The site on this Lactobacillus helveticus lysin poses a mixed chemical problem. Its exposed strand edges offer backbone hydrogen bonds, while the aromatic and aliphatic side chains around them need shielding from water. A minibinder has to satisfy both with one fold.

Target sequence: MTSMGYHFATFSSNASLAKSEAKYAVSSAKALGLPKESYLACDYETGSGNIITNGKNVTAKAILAFMDEIKAAGYQPLLYASSSVLQNNINTPSIVKKYPNSLWVAAYAISGRVDKPNFKYFPSMDGVAIWQYTDNWKGMSTDGNVTILPLSISGSAVSQAPSNSNTKHTGTIMYKSYVIRI

Starting binder: MLRITFRPIFISTADGEYLGFMVRIEDGKRSFELIIDRPPPPEDKKELEKAEEEFAREFAEILRRLR

The two are predicted to dock like this:
């Protein structure tokens, strides 16, 4: 079983908070036994108090503060965002300059069922490592992703981010949701 | 108290196609998600539901060991 970590950002454009959230993500990854060099993704989107409209440069600096902490801890950072957010709300070139091939981009050419990627609709930007091309893979209401470049992950897994600001996912039956006391 | 939920994702790579599970772990204020892949991908929704049930049983056992 291979794995990667994934963090839903709530730090907006605050670099100090971004560092704190990254330390929490690293602590969680270590507690769950993720080996060094595993990917840890930052999902950056509106939701759960994350404000994305504070300016492209200050936002990118906060995201880089997160990614720098991930890298310093011996993990590999990824940035998940929609193509719209990457275009309009983040100084994405500054991210890619420091972390080439770090983008996990959600960009859908069509709504409805999609079985495989159509590269005529590939997002037009540098640094794309993973393309989330649908949220309805084979009509199963499942995100569909394709790796663009080989990722250096132990095992075979390449991961993708959740779709949006939903803070909770529930399955169709009771045992998809657990509560554990610590 | 931890709250754990999951959902499936599909991943196509140069090495193959995988069904992954996005596992969200929440402690009331913060969340961390873990993606776990499981080849092979399902052919249809019935196969997906079966894979989800198997994952839930296996992951619940892993979490009991952490208690």
């Amino acid at each position: 079983m291979t794995s990667m970590g994934y963090h839903f950002a709530t730090f907006s454009s605050n670099a100090s908070l971004a560092k704190s959230e990254a330390k929490y993500a690293v602590s969680s990854a270590k507690a769950l036994g993720l080996p060094k060099e595993s990917y840890l993704a930052c999902d950056y989107e509106t939701g759960s108090g994350n404000i994305i409209t504070n300016g492209k440069n200050v936002t990118a600096k906060a995201i880089l503060a997160f990614m720098d902490e991930i890298k310093a801890a011996g993990y590999q950072p990824l940035l998940y965002a929609s193509s719209s957010v990457l275009q309009n709300n983040i100084n994405t070139p500054s991210i890619v300059k420091k972390y080439p091939n770090s983008l996990w981009v959600a960009a859908y050419a069509i709504s409805g069922r999609v079985d495989k990627p159509n590269f005529k609709y590939f997002p037009s930007m540098d640094g794309v490592a993973i393309w989330q091309y649908t949220d309805n893979w084979k009509g199963m209401s499942t995100d569909g992703n394709v790796t663009i470049l080989p990722l250096s992950i132990s095992g075979s897994a390449v991961s993708q981010a959740p779709s949006n600001s939903n803070t909770k996912h529930t399955g169709t039956i009771m045992y998809k949701s657990y509560v554990i006391r610590i | 108290m931890l709250r754990i939920t999951f959902r499936p994702i599909f991943i196509s790579t140069a090495d193959g196609e995988y069904l992954g599970f996005m596992v969200r772990i929440e402690d009331g204020k913060r969340s961390f998600e873990l993606i776990i892949d499981r080849p092979p991908p399902p052919e249809d929704k019935k196969e997906l539901e079966k894979a989800e049930e198997e994952f839930a049983r296996e992951f619940a056992e892993i979490l009991r060991r952490l208690r």

All structures and binding effects here come from computation, not measurement. Each design changes the incumbent, the best binder so far. At the start, the binder's first strand pairs with target D143, N145 and T147, and its third with target M4 and Y6.

## Design 1

When L66->V is introduced, the predicted complex is about as tight as before. This helix position goes from resting against target L32 to grazing A31 and L32 in a shifted pose, so the contact appears dispensable. The starting binder stays.

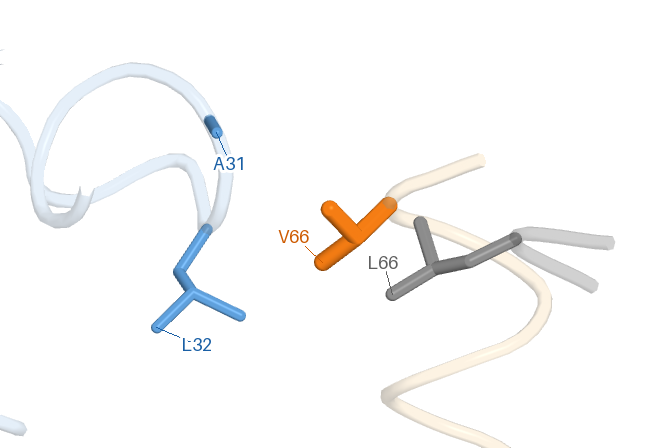
L66->V near target A31 and L32, with the old binder overlaid on the new pose (old side chain gray, new orange, target blue). The close-ups each come from a single predicted structure, whose polar contacts are dashed; the text follows the consensus of the predictions, so the two can differ.

## Design 2

Basically, F10->I/R67->Q pushes predicted binding upward. On the first strand, I10 keeps the backbone hydrogen bonds to target D143 and N145 and the contact with W137, but no longer touches G144. Binder S12 gains a hydrogen bond to target T147, while binder R7 loses its salt bridge to D143.

Position 67 has no steady contact either way. Branched isoleucine may suit the strand, though neither change is isolated. This becomes the incumbent.

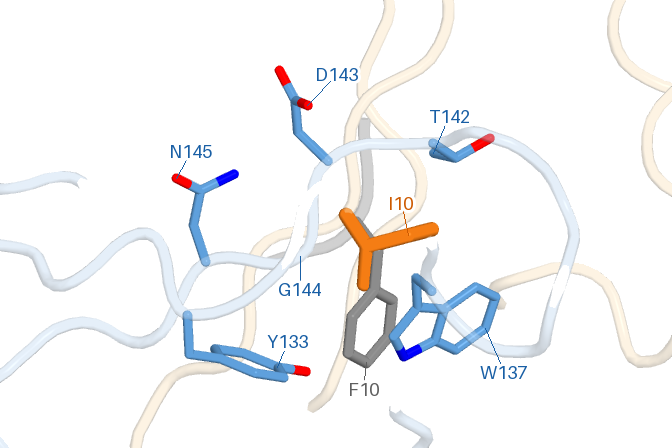
F10->I among target Y133, W137, D143 and N145.

## Design 3

I62->N renders the modelled binder no more or less sticky. Neither side chain at this helix position holds the target, and new contacts from binder A56, A60 and L63 to target Y178, I180 and I182 bring no clear gain. The incumbent stands.

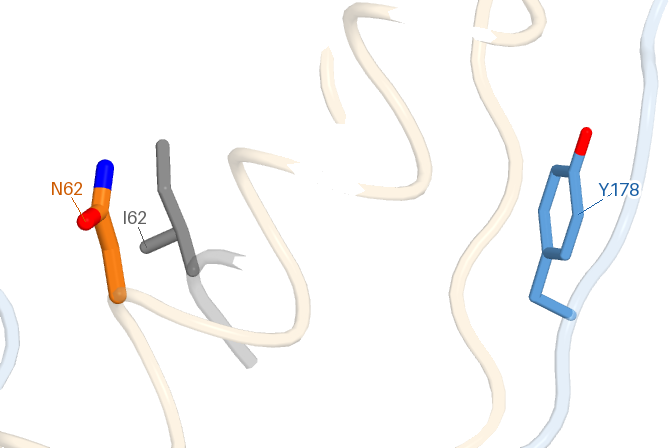
I62->N with target Y178.

## Design 4

The predicted effect of R30->N on target engagement is negligible. The shorter loop residue still meets target Y24 but drops arginine's hydrogen bonds to S20, which therefore seem inessential. R30 stays.

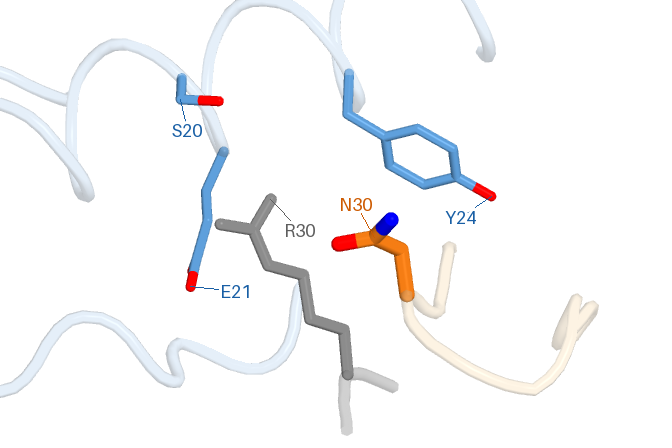
R30->N beside target S20, E21 and Y24.

## Design 5

With S31->H introduced, the computed complex is essentially no tighter. On the third strand, serine brushes target H7 and Y24, whereas histidine lies against F8. The added ring contact is not enough to displace the incumbent.

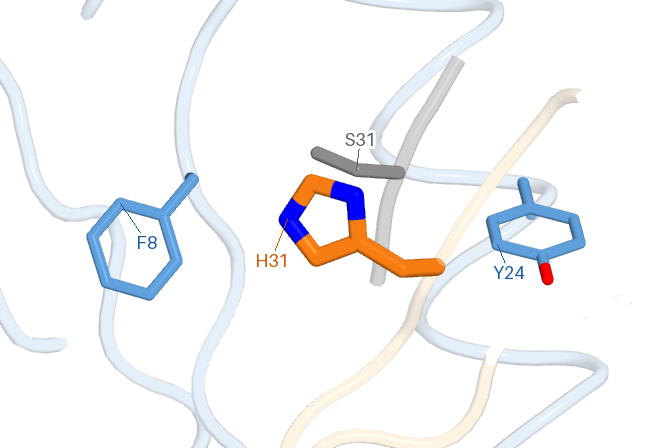
S31->H with target F8 and Y24.

## Design 6

D27->E/S31->Y leaves predicted binding about level. Tyrosine also reaches target F8, loop residue 27 loses its faint touch on target Y24, and the salt bridge from binder R7 to target D143 returns. Again a ring at 31 brings no evident benefit, and neither change is kept.

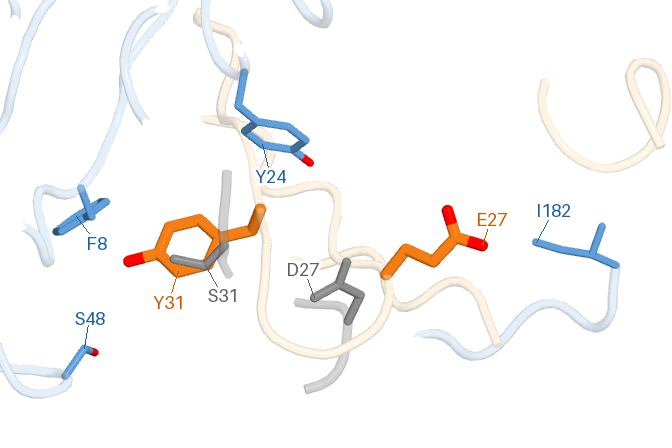
D27->E/S31->Y with target F8, Y24, S48 and I182.

## Design 7

P41->W/L66->I renders the binder far less sticky in the prediction. Loop residue P41 had skimmed target W137, and L66 had no steady contact. The variant cannot be placed reliably, so its contacts offer no explanation. Since valine is tolerated at 66, trading rigid proline for bulky tryptophan is the likelier cause, though unproven. Both are dropped.

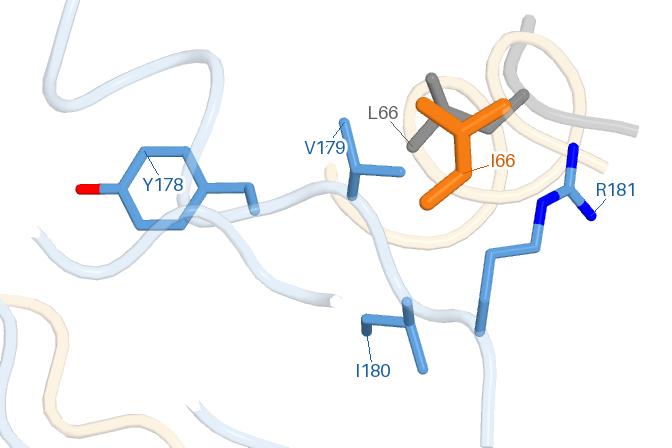
L66->I overlaid on the earlier pose, near target Y178, V179, I180 and R181.

## Design 8

For R24->Y, modelled target engagement is comparable to the incumbent's. This second-strand position firms up its contact with target F8, but binder I25 and I35 let go of target L32 and W104 as the pose moves. Gain and loss may cancel, and R24 stays.

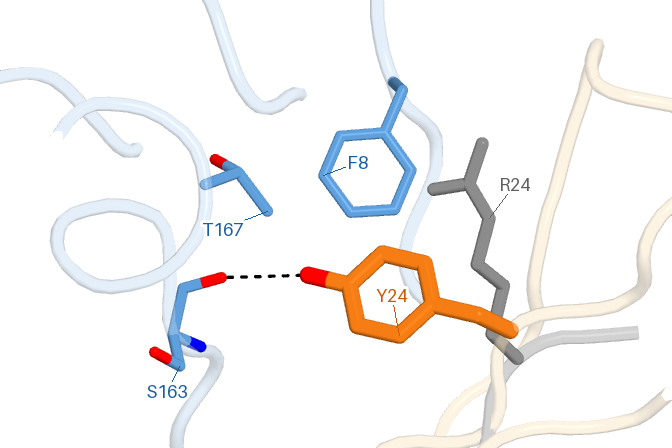
R24->Y with target F8, S163 and T167.

## Design 9

When P39->A is introduced, the predicted complex is tighter. Neither residue contacts the target steadily, but binder P41 now settles against target W137, while binder D37 loses a hydrogen bond to target T2. Removing proline's constraint at the end of the third strand may let the following loop sit better. A39 is carried forward.

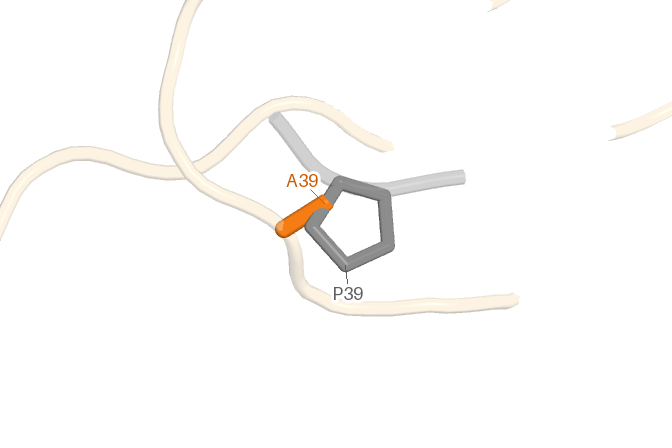
P39->A, with no target residue close enough to draw.

## Design 10

D37->L/A60->E pushes computed binding upward. Position 37 keeps its backbone pairing with target T2, and leucine adds side-chain contact there. On the helix, E60 gives up alanine's slight touch on target Y178. A nonpolar group is plausibly cheaper to bury beside T2 than a carboxylate, but the credit cannot be split. Both join the incumbent.

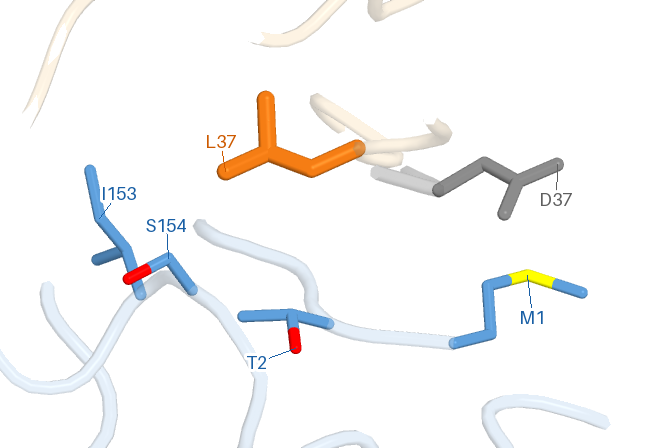
D37->L near target M1, T2 and I153.

## Design 11

M22->K/L66->V leaves the binder about as sticky in the model. On the second strand, lysine meets target Y6 as methionine did, presumably through its aliphatic stem. V66 finds target A161, while binder L2 and L63 disengage from target I180. Neither change is adopted.

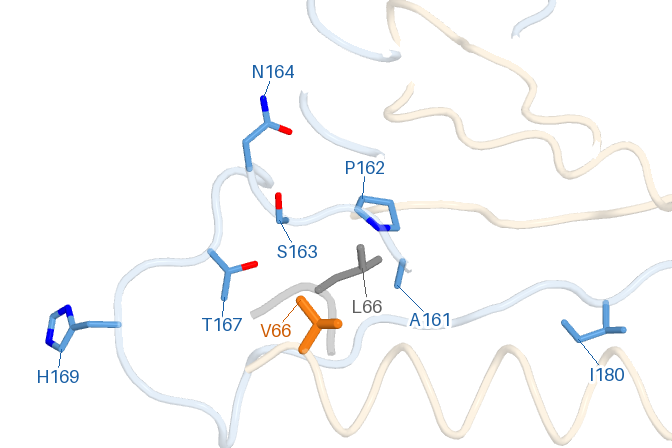
L66->V near target A161, P162 and I180.

## Design 12

The effect of R38->Y on predicted engagement is an improvement. Neither side chain on the third strand holds the target. The pose shifts, with binder I9 regaining target N145 and binder L63 leaving target Y178. These contacts do not clearly explain the gain, although tyrosine may favor the strand conformation. Y38 is kept.

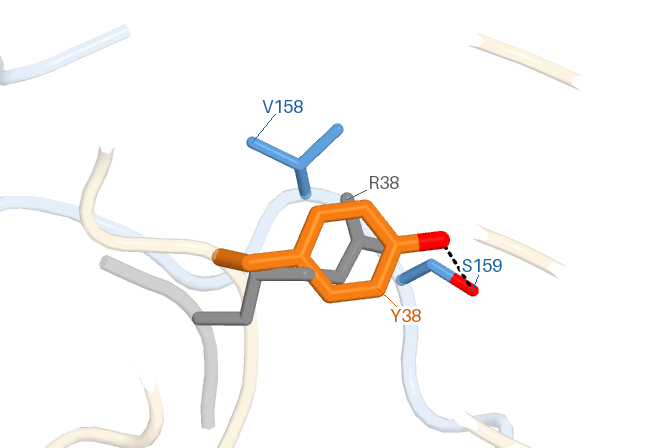
R38->Y with target V158 and S159.

## Design 13

When L37->I is introduced, the modelled complex is much the same in strength. Isoleucine preserves both the backbone pairing and the side-chain contact with target T2, suggesting that branching matters little here. L37 stays.

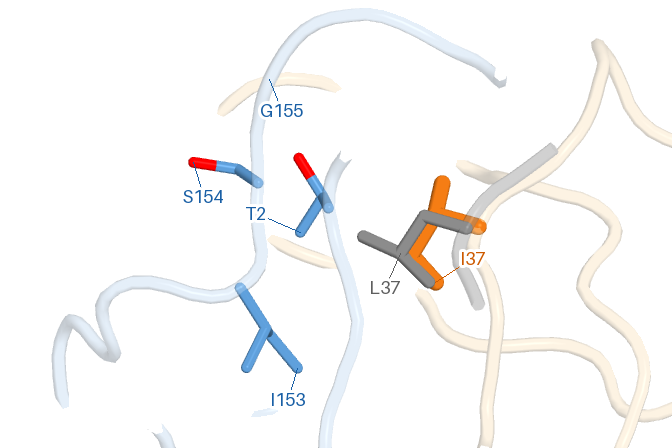
L37->I near target T2, I153 and S154.

## Design 14

Basically, I10->E/I35->V pushes predicted binding downward. Glutamate keeps the strand pairing and the W137 contact, and even adds a hydrogen bond to target N145, but it brings a negative charge near target D143. The shorter V35 retains target M4 and Y6 but loses W104, as does binder I9. Either the charge or the uncovered tryptophan could be responsible. Both changes are discarded.

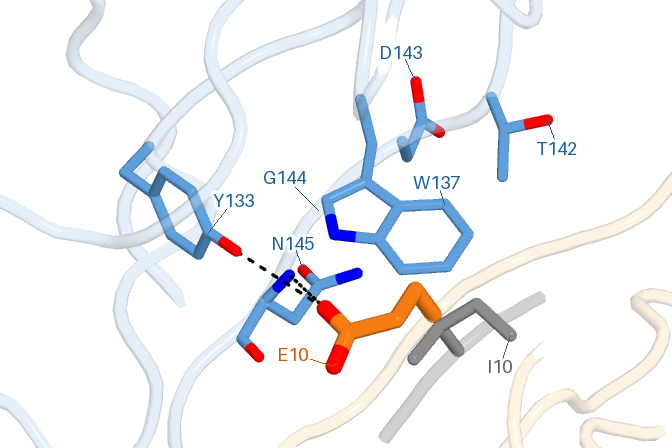
I10->E among target Y133, W137, D143 and N145.

## Design 15

F6->W/Q67->L makes the binder no stickier overall in the prediction. On the first strand, F6 had no steady contact, whereas W6 pairs with the backbone of target K176 and lies along K176, S177 and Y178. Binder E52 adds a salt bridge to K176, binder I9 loses target N145, and position 67 remains unengaged. The new contacts seem to buy little, and the incumbent holds.

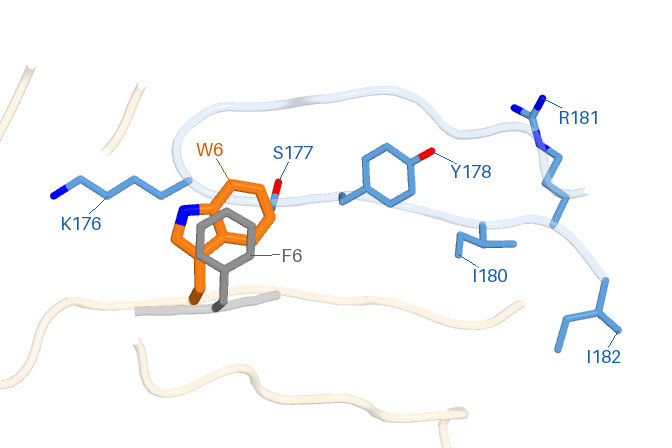
F6->W alongside target K176, S177 and Y178.

## Design 16

The computed effect of K46->Q on engagement is minimal. This loop position has no steady target contact with or without its charge. K46 stays.

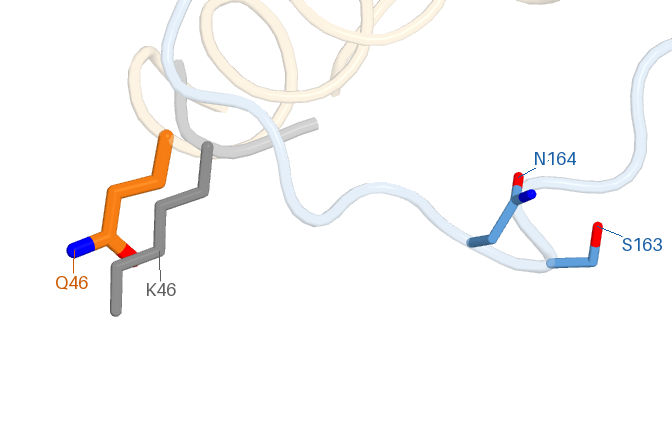
K46->Q with target S163 and N164.

## Design 17

When P40->A/P41->K is introduced, the predicted complex is weaker. Position 40 makes no steady contact either way. K41 still reaches target W137 but puts a positive charge near target K138, and binder I9 and R30 lose target W104 and S20. Charge repulsion or a looser loop could explain the decline. Both prolines stay.

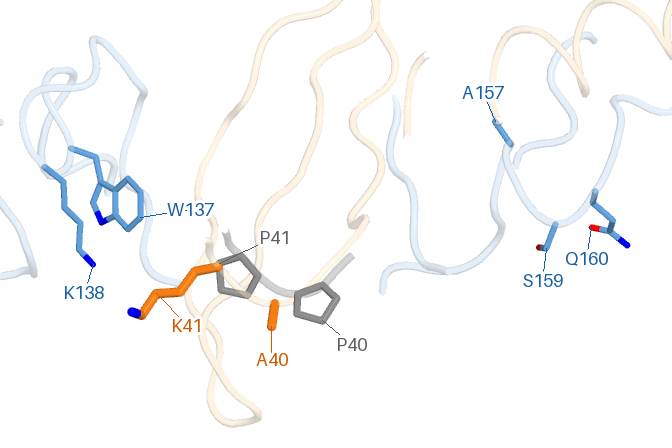
P40->A/P41->K near target W137 and K138.

## What the target asks for

The best binder is design 12, carrying F10->I/D37->L/R38->Y/P39->A/A60->E/R67->Q. It is predicted to bind far better than the start, with a confidently modelled interface.

Final binder: MLRITFRPIIISTADGEYLGFMVRIEDGKRSFELIILYAPPPEDKKELEKAEEEFAREFEEILRRLQ

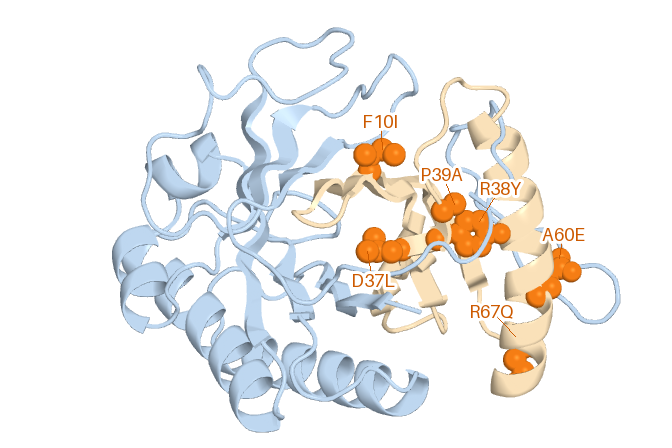
The final complex, target pale blue and binder pale orange, with changed side chains as orange spheres.

The predictions favor a binder that pairs with both target strand edges. Binder I10 and S12 hydrogen-bond along target D143, N145 and T147, while binder E33, I35 and L37 pair with target Y6, M4 and T2.

Nonpolar side chains cover this frame. Binder F32 lies among target G5, A25, S28, A29, L32 and L40, although alternatives there are untested. Binder I9 and I35 cover target W104, and I10, P41 and P42 gather around target W137. Leucine and isoleucine serve equally at 37. Just beyond it, the models prefer tyrosine to arginine at 38 and alanine to proline at 39, apparently through indirect effects.

Extra contacts with target F8 or K176 bring no clear predicted gain, and the hydrogen bonds to target S20 look optional. The predictions argue against acid at 10 combined with a shorter side chain at 35, and against tryptophan or lysine in place of P41, though each proline replacement is tested only alongside another change.